# Side-chain replacements in a minibinder against DNA polymerase III subunit chi

The target was DNA polymerase III subunit chi: MADILFYHLERQTLEQVLPRLVQASRARNWRVVVKAGSPERVQALNMHLWTWQDDVFLPHAAAGDARFSPFAADQPIWLTDTDDVPNDAQVLMLVDGARHENLSEFERCVFIFDGNDEIALATARADWTRLKADGFELTYWQQSPEGKWENRG

The starting binder was: MDILQKIHNILIELYDKLINPYESRLAEDGDGLDDDIDEIEKELEEELSDEGKKLIEAIKEYKKMMREYYAQ

Here is the predicted structure of the unmutated complex.
């Protein structure tokens, strides 16, 4: 059964945190799929990961990209707005309130949400309650006012 | 496969051969998010072979190409 992690963003943006989570997964030789809320968000994140820090290699491809999406199966990182997993990813990262029908197919599922957005916070709390009731092992990471990540359960 | 995709895939393969074994050893016991990524990168620079260091430079050049590609 997949391990479920929730990342409650408070002081950092998704654009600051997501590359680090992907980098950490890549260091472990894990393949990642990131599901975003729309094709426009997929495109924005695609561009962002290529501009992230010059000496960090986050090779990726995005659904809908005419040049690179035909080679999805070879990508250590896949960006999409649907439930496709063409790269055999072990790790699912859900942003923008996205959900996935098949969480059990992954070793790790990461929900990343903006704690300053009341709708995002409410959505995350509902997902937590449902997944806990379904018997998943859940971990909740929240940033302290000082900027440190703390395990809140 | 066009030339950019060929370069992309070759760099992935070389990274997995020349760099990732050291990264994985350094990150072995971490939580993924709580890892000291900056410390891992520092230790990699000290342990990488000459081939690994050249790969890092090639990756920087490839990223410039990709930034220009998407900036069009």
């Amino acid at each position: 059964m997949a391990d479920i992690l929730f990342y409650h963003l408070e002081r950092q943006t998704l654009e600051q945190v997501l590359p680090r989570l992907v980098q950490a997964s890549r260091a472990r030789n894990w393949r990642v799929v990131v599901k975003a809320g729309s094709p426009e968000r997929v495109q924005a994140l695609n561009m962002h990961l290529w501009t992230w820090q010059d000496d960090v290699f986050l090779p990726h491809a995005a659904a809908g990209d005419a040049r690179f999406s035909p080679f999805a199966a070879d990508q250590p990182i896949w960006l999409t707005d649907t439930d496709d997993v063409p790269n055999d990813a072990q790790v699912l990262m859900l942003v923008d309130g996205a959900r996935h029908e098949n969480l059990s197919e992954f070793e790790r599922c990461v929900f990343i949400f903006d704690g300053n957005d009341e709708i995002a916070l409410a959505t995350a709390r509902a997902d937590w309650t449902r997944l806990k009731a379904d018997g998943f092992e859940l971990t909740y990471w929240q940033q302290s006012p000082e900027g440190k990540w703390e395990n809140r359960g | 496969m066009d030339i950019l995709q060929k370069i992309h895939n070759i760099l992935i393969e070389l990274y997995d051969k020349l760099i990732n074994p050291y990264e994985s050893r350094l990150a072995e016991d971490g939580d993924g998010l709580d890892d000291d990524i900056d410390e891992i990168e520092k230790e990699l620079e000290e342990e990488l072979s000459d081939e690994g260091k050249k790969l890092i430079e090639a990756i920087k050049e490839y990223k410039k190409m990709m930034r220009e590609y998407y900036a069009q």

All structures and binding effects described here were computed, not measured.

## R67Y

Binder R67, in helix 3, lay against target W50 and T51, hydrogen-bonded to the W50 backbone and formed a salt bridge with D54. Tyrosine was predicted to be neutral, so the starting design remained the parent. The ring rested on target M47 and T51 without either polar interaction, suggesting that the new packing roughly offset their loss.

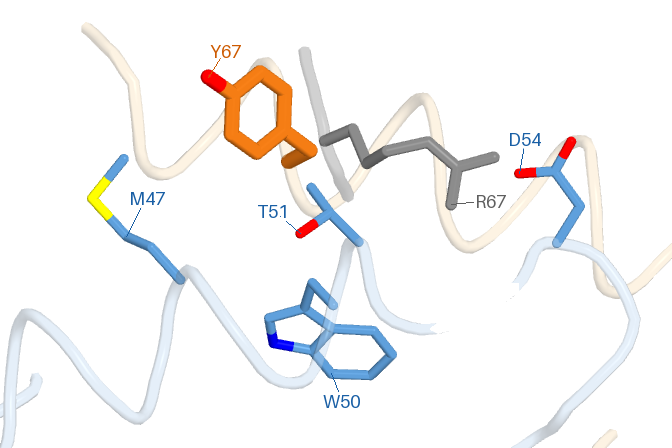
R67Y, with the old side chain in gray, the new one in orange, and target M47, W50, T51 and D54 in blue. These views use one predicted model apiece and draw its polar contacts as dashes; only those that persist from model to model count as bonds in the text.

## I12T

In helix 1, binder I12 touched target F57, P59 and P76. Replacing it with threonine was predicted to strengthen binding, and this variant became the parent. T12 kept only the P59 contact, but binder Q5 and E23 gained hydrogen bonds to target Q75 and Q23, respectively. The smaller side chain may have let the helix settle into a better position for these polar contacts.

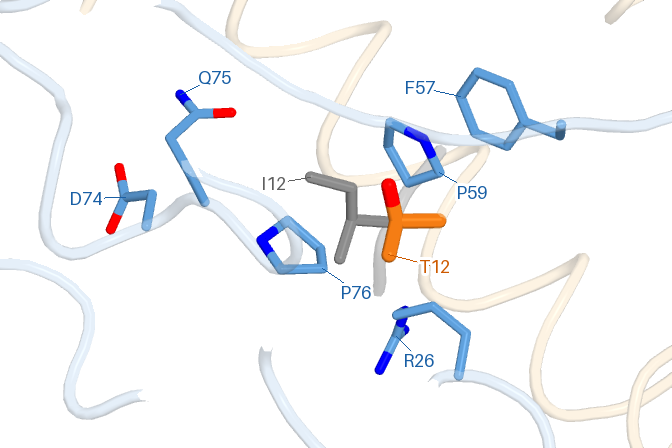
I12T beside target F57, P59, Q75 and P76.

## S24K

Binder S24, further along helix 1, only grazed target A27. Lysine was expected to make little difference and was not kept. It also just brushed that alanine, so its extra length and charge apparently found no partner.

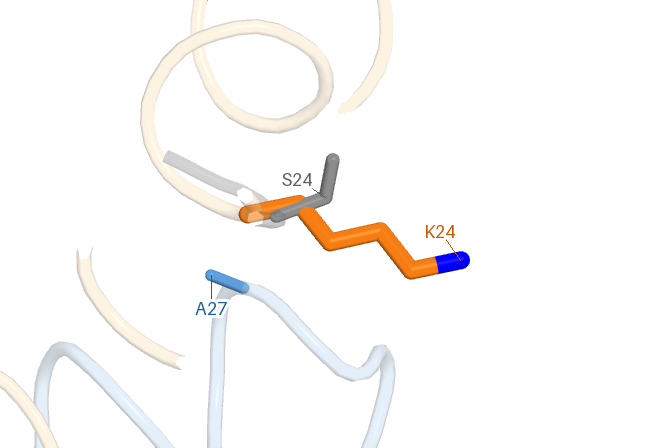
S24K next to target A27.

## A27F

The binder's own A27, in helix 1, made marginal contact with target R28. Phenylalanine here was predicted to stabilize the complex and was carried forward. F27 lay against R20, Q23, A24 and A27 of a target helix, while its backbone hydrogen-bonded to R28. The ring probably covered nonpolar surface that a methyl group could not reach, formed by the target's alanines and the stems of their longer neighbors.

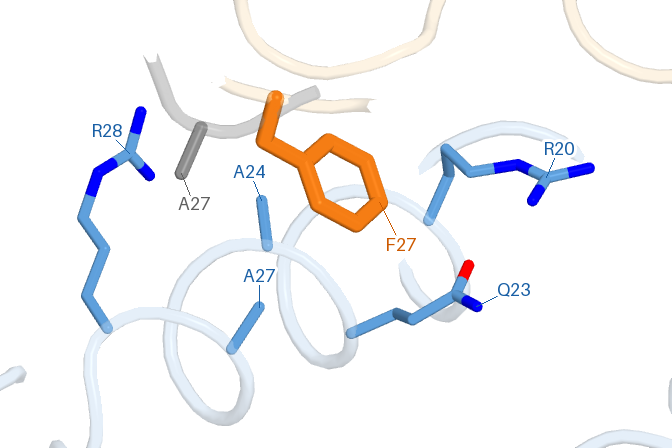
A27F with target R20, Q23, A24, A27 and R28, the old binder superimposed on the new pose.

## E45Y

Binder E45, in helix 2, sat against target D55, bringing two negative charges together. The tyrosine variant was predicted to bind better and became the parent. Y45 still touched D55 and now hydrogen-bonded to its backbone. Relief of charge repulsion, with no sacrifice of packing, was a likely reason.

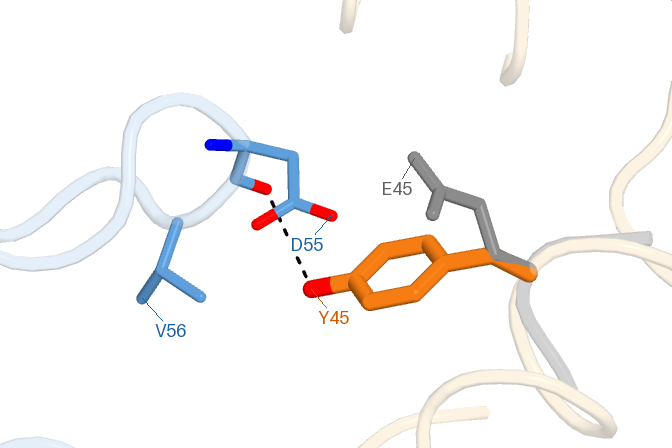
E45Y beside target D55 and V56.

## D35N

Binder loop residue D35 skimmed target E146 and G147. Its replacement by asparagine was predicted to be neutral, leaving the parent unchanged. N35 only brushed E146, and the charge seemed to matter little at this peripheral position.

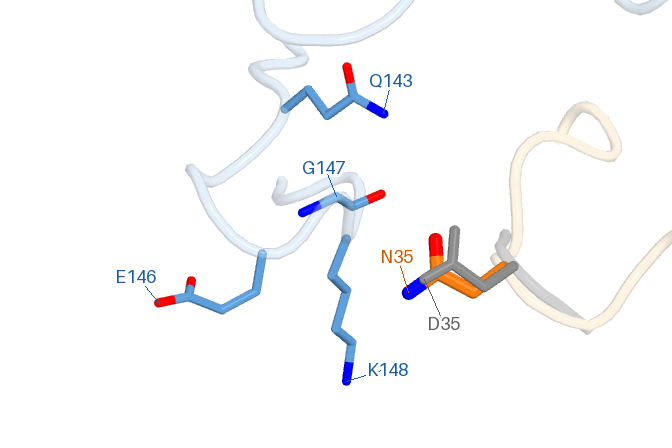
D35N near target Q143, E146, G147 and K148.

## D34N and K63M

This variant combined D34N in the binder's loop with K63M in helix 3. D34 had scarcely touched target K148 and W149, whereas K63 had lain against target W50 and hydrogen-bonded to the backbones of W52, Q53 and V56. The pair was predicted to be deleterious and was dropped.

N34 gained packing and a hydrogen bond to the target W149 backbone. M63 touched target D54, V56 and F57 but made none of lysine's hydrogen bonds. Losing an ammonium group suited to a cluster of backbone carbonyls was the likelier cause, although neither replacement was tested alone.

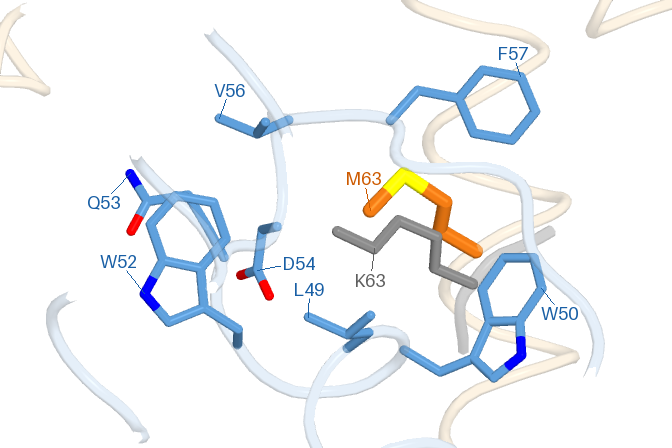
K63M among target W50, W52, Q53, D54, V56 and F57.

## D38L

In helix 2, binder D38 formed a salt bridge with target R20. Leucine was expected neither to help nor to hurt, and the parent stayed. L38 hardly reached R20 or Q53, while binder E41 gained a hydrogen bond to target Q53. That bond may have compensated, or the salt bridge may have contributed little.

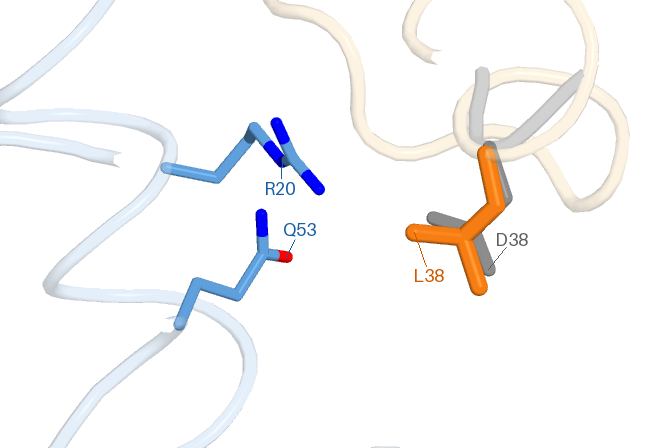
D38L with target R20 and Q53.

## H8W

Binder H8, in helix 1, rested on target W50 and P59 and hydrogen-bonded to Q75. Tryptophan was predicted to leave binding about the same and was not adopted. It contacted target W50, P59, Q75 and P76, but hydrogen bonds from binder positions 5, 8 and 15 disappeared. Broader packing appeared to be canceled by lost polar contacts.

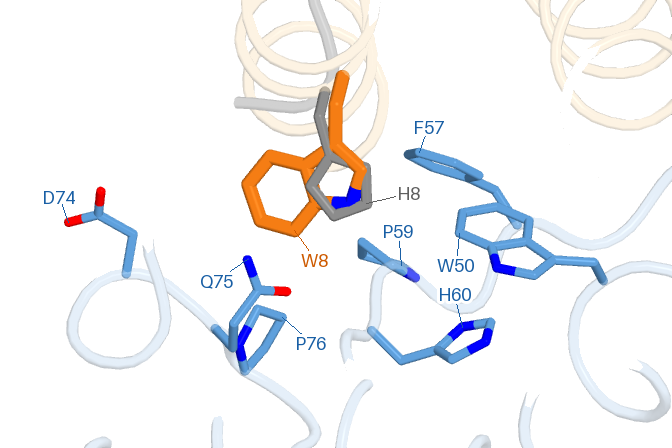
H8W among target W50, P59, Q75 and P76.

## M1L and E23S

The binder's N-terminal M1, which touched target F71, became leucine, while helix 1 residue E23, which hydrogen-bonded to target Q23, became serine. Together they were predicted to weaken binding, and neither was kept. L1 had no persistent target contact, and S23 merely grazed target A27. Serine was probably too short to reach Q23, but either loss could have been responsible.

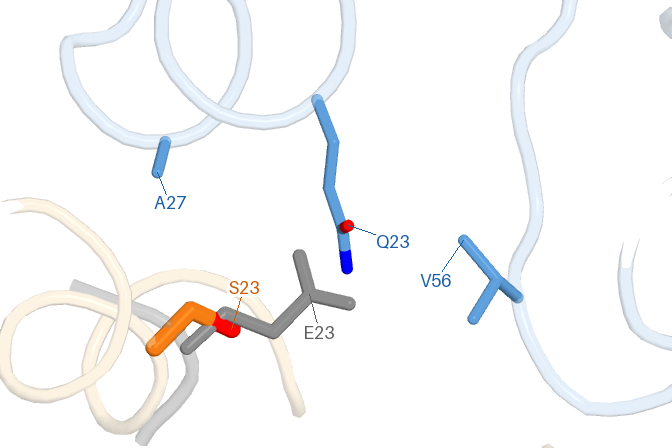
E23S near target Q23, A27 and V56.

## N9K

Binder N9, in helix 1, lay just within reach of target D74. Lysine was predicted to be neutral and was set aside. It formed no lasting target contact, so having an opposite charge nearby was not enough to produce a salt bridge.

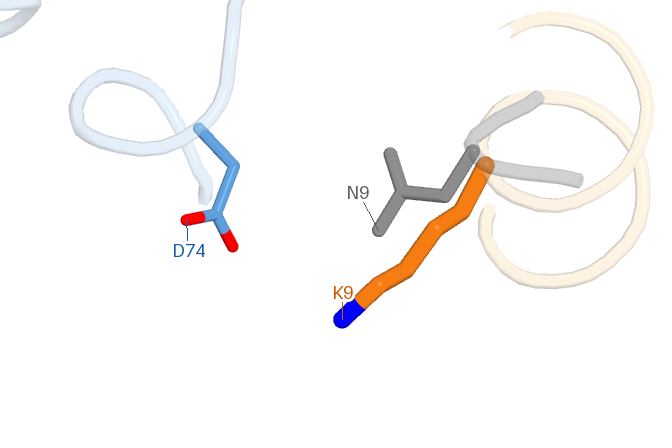
N9K near target D74.

## K6L and G32N

Binder K6, in helix 1, had no consistent target contact, and loop residue G32 only brushed target R20. With leucine and asparagine in their respective places, the variant was predicted to bind about as well as the parent, which was retained. L6 stayed off the target, while N32 and binder D31 met target W141. Binder F27 lost its contacts with target A27 and R28, possibly offsetting the loop's gains.

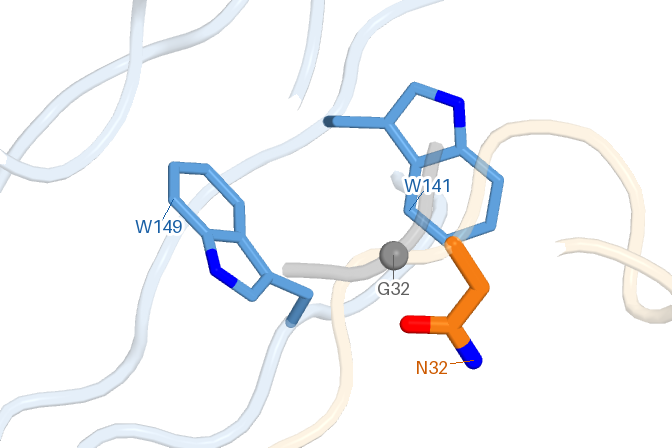
G32N with target W141 and W149, the old binder superimposed on the new pose.

## F27R

Arginine replaced binder F27, the helix 1 residue spanning target R20, Q23, A24 and A27. This was predicted to destabilize the complex severely, so phenylalanine stayed. R27 touched only Q23, and the backbone hydrogen bond to target R28 was gone. The replacement probably both uncovered the nonpolar patch and put an unwelcome positive charge near target R20 and R28.

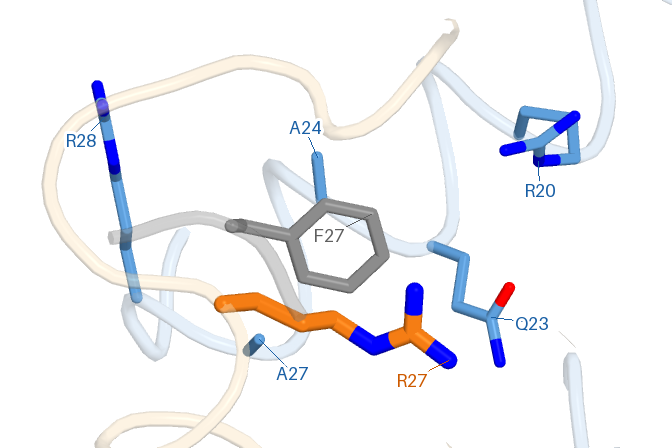
F27R against target R20, Q23, A24, A27 and R28.

## H8K and E41R

Binder H8, which contacted target W50, P59 and Q75, became lysine, and helix 2 residue E41, then salt-bridged to target R20, became arginine. The combination was predicted to be beneficial, and both replacements entered the parent.

K8 preserved histidine's contacts and added a hydrogen bond to the target H60 backbone. R41 formed a salt bridge with target D55, hydrogen-bonded to Q53 and leaned on V56, though it lay near the like charge of R20. The added polar contacts plausibly outweighed that repulsion, but the gain could not be assigned to either replacement.

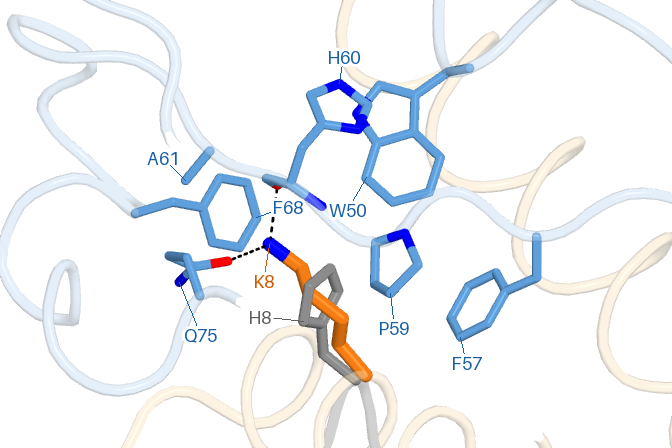
H8K among target W50, P59, H60 and Q75.

## E23F

In helix 1, binder E23 both touched and hydrogen-bonded to target Q23. Phenylalanine was expected to hurt and was discarded. The ring made only glancing contact with Q23, and binder N20 lost its hydrogen bond to the target R26 backbone. As the serine-containing variant had suggested, this position seemed to need a polar group with enough reach.

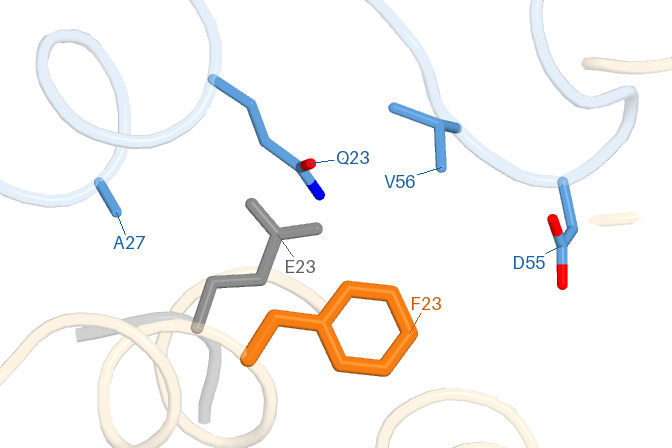
E23F near target Q23, A27, D55 and V56.

## R41Q

Binder R41, in helix 2, engaged target Q53, D55 and V56 while lying close to R20. Glutamine was predicted to be neutral, so arginine remained. Q41 hydrogen-bonded to target R20, Q23 and Q53. Those bonds and the removal of repulsion apparently made up for the lost D55 salt bridge.

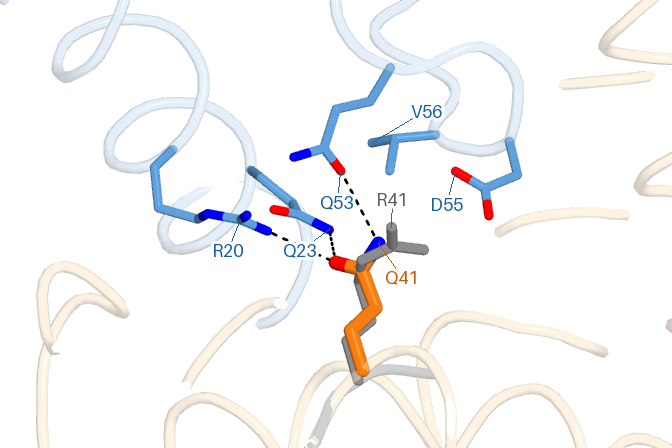
R41Q among target R20, Q23, Q53, D55 and V56.

## K60Y

Binder K60, in helix 3, lay along target D54 and D55. No appreciable change in binding was predicted for tyrosine, and it was not carried forward. Y60 touched only D54, which lost its salt bridge with binder R67. That bridge again appeared dispensable, as it had with R67Y.

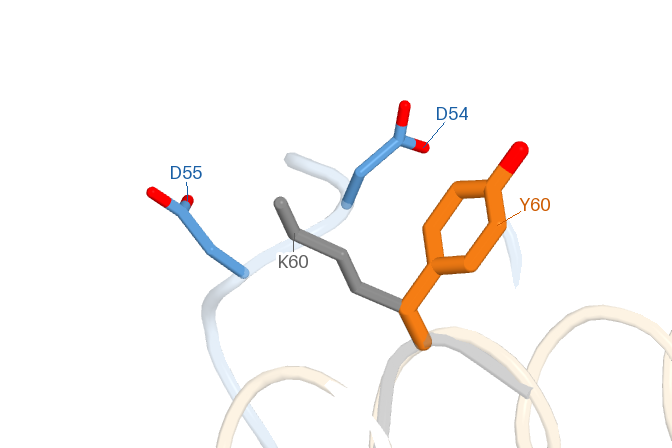
K60Y beside target D54 and D55.

## Y15W

In helix 1, binder Y15 rested on target F57 and hydrogen-bonded to its backbone. The tryptophan variant was predicted to bind similarly, and the parent was kept. W15 gave up the hydrogen bond but covered target V56 as well as F57, probably an even trade.

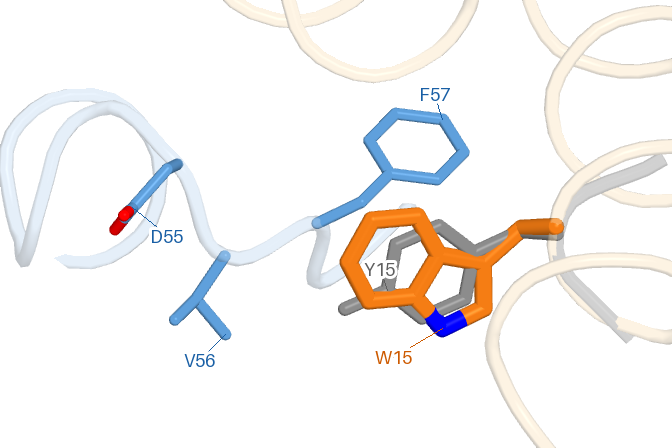
Y15W with target D55, V56 and F57.

## The resulting design

The best design carried H8K, I12T, A27F, E41R and E45Y and was predicted to bind far better than the start.

Its sequence was: MDILQKIKNILTELYDKLINPYESRLFEDGDGLDDDIDEIRKELYEELSDEGKKLIEAIKEYKKMMREYYAQ

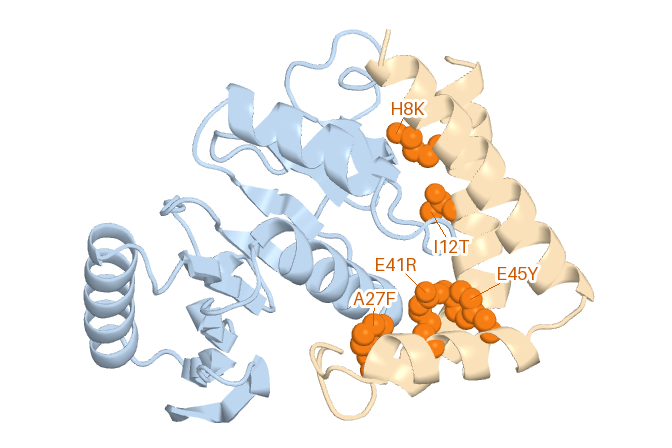
The final complex, with the target in pale blue, the binder in pale orange, and side chains differing from the start as orange spheres.

## What this target wants from a binder

The predictions favored a nonpolar ring at binder position 27, against the target helix from R20 to A27. They also favored the smaller threonine over isoleucine at 12, and accepted tyrosine or tryptophan at 15. Binder L4, L11, I59, Y62, M66 and Y70 covered the target's aromatic W50, F57 and F68, although these positions were never varied.

Around this packing, the predictions favored well-placed polar groups: binder E23 facing target Q23, uncharged Y45 beside target D55, and probably K63 against the backbone of the target's W52–V56 loop. Binder K8 and R41 were favored as a pair, with glutamine serving about as well at 41.

The predictions argued most strongly against arginine at binder position 27. They also disfavored an acid at 45, phenylalanine at 23 and, on paired evidence only, serine at 23 or methionine at 63. Replacements at peripheral positions such as 9, 24 and 35 offered no predicted gain.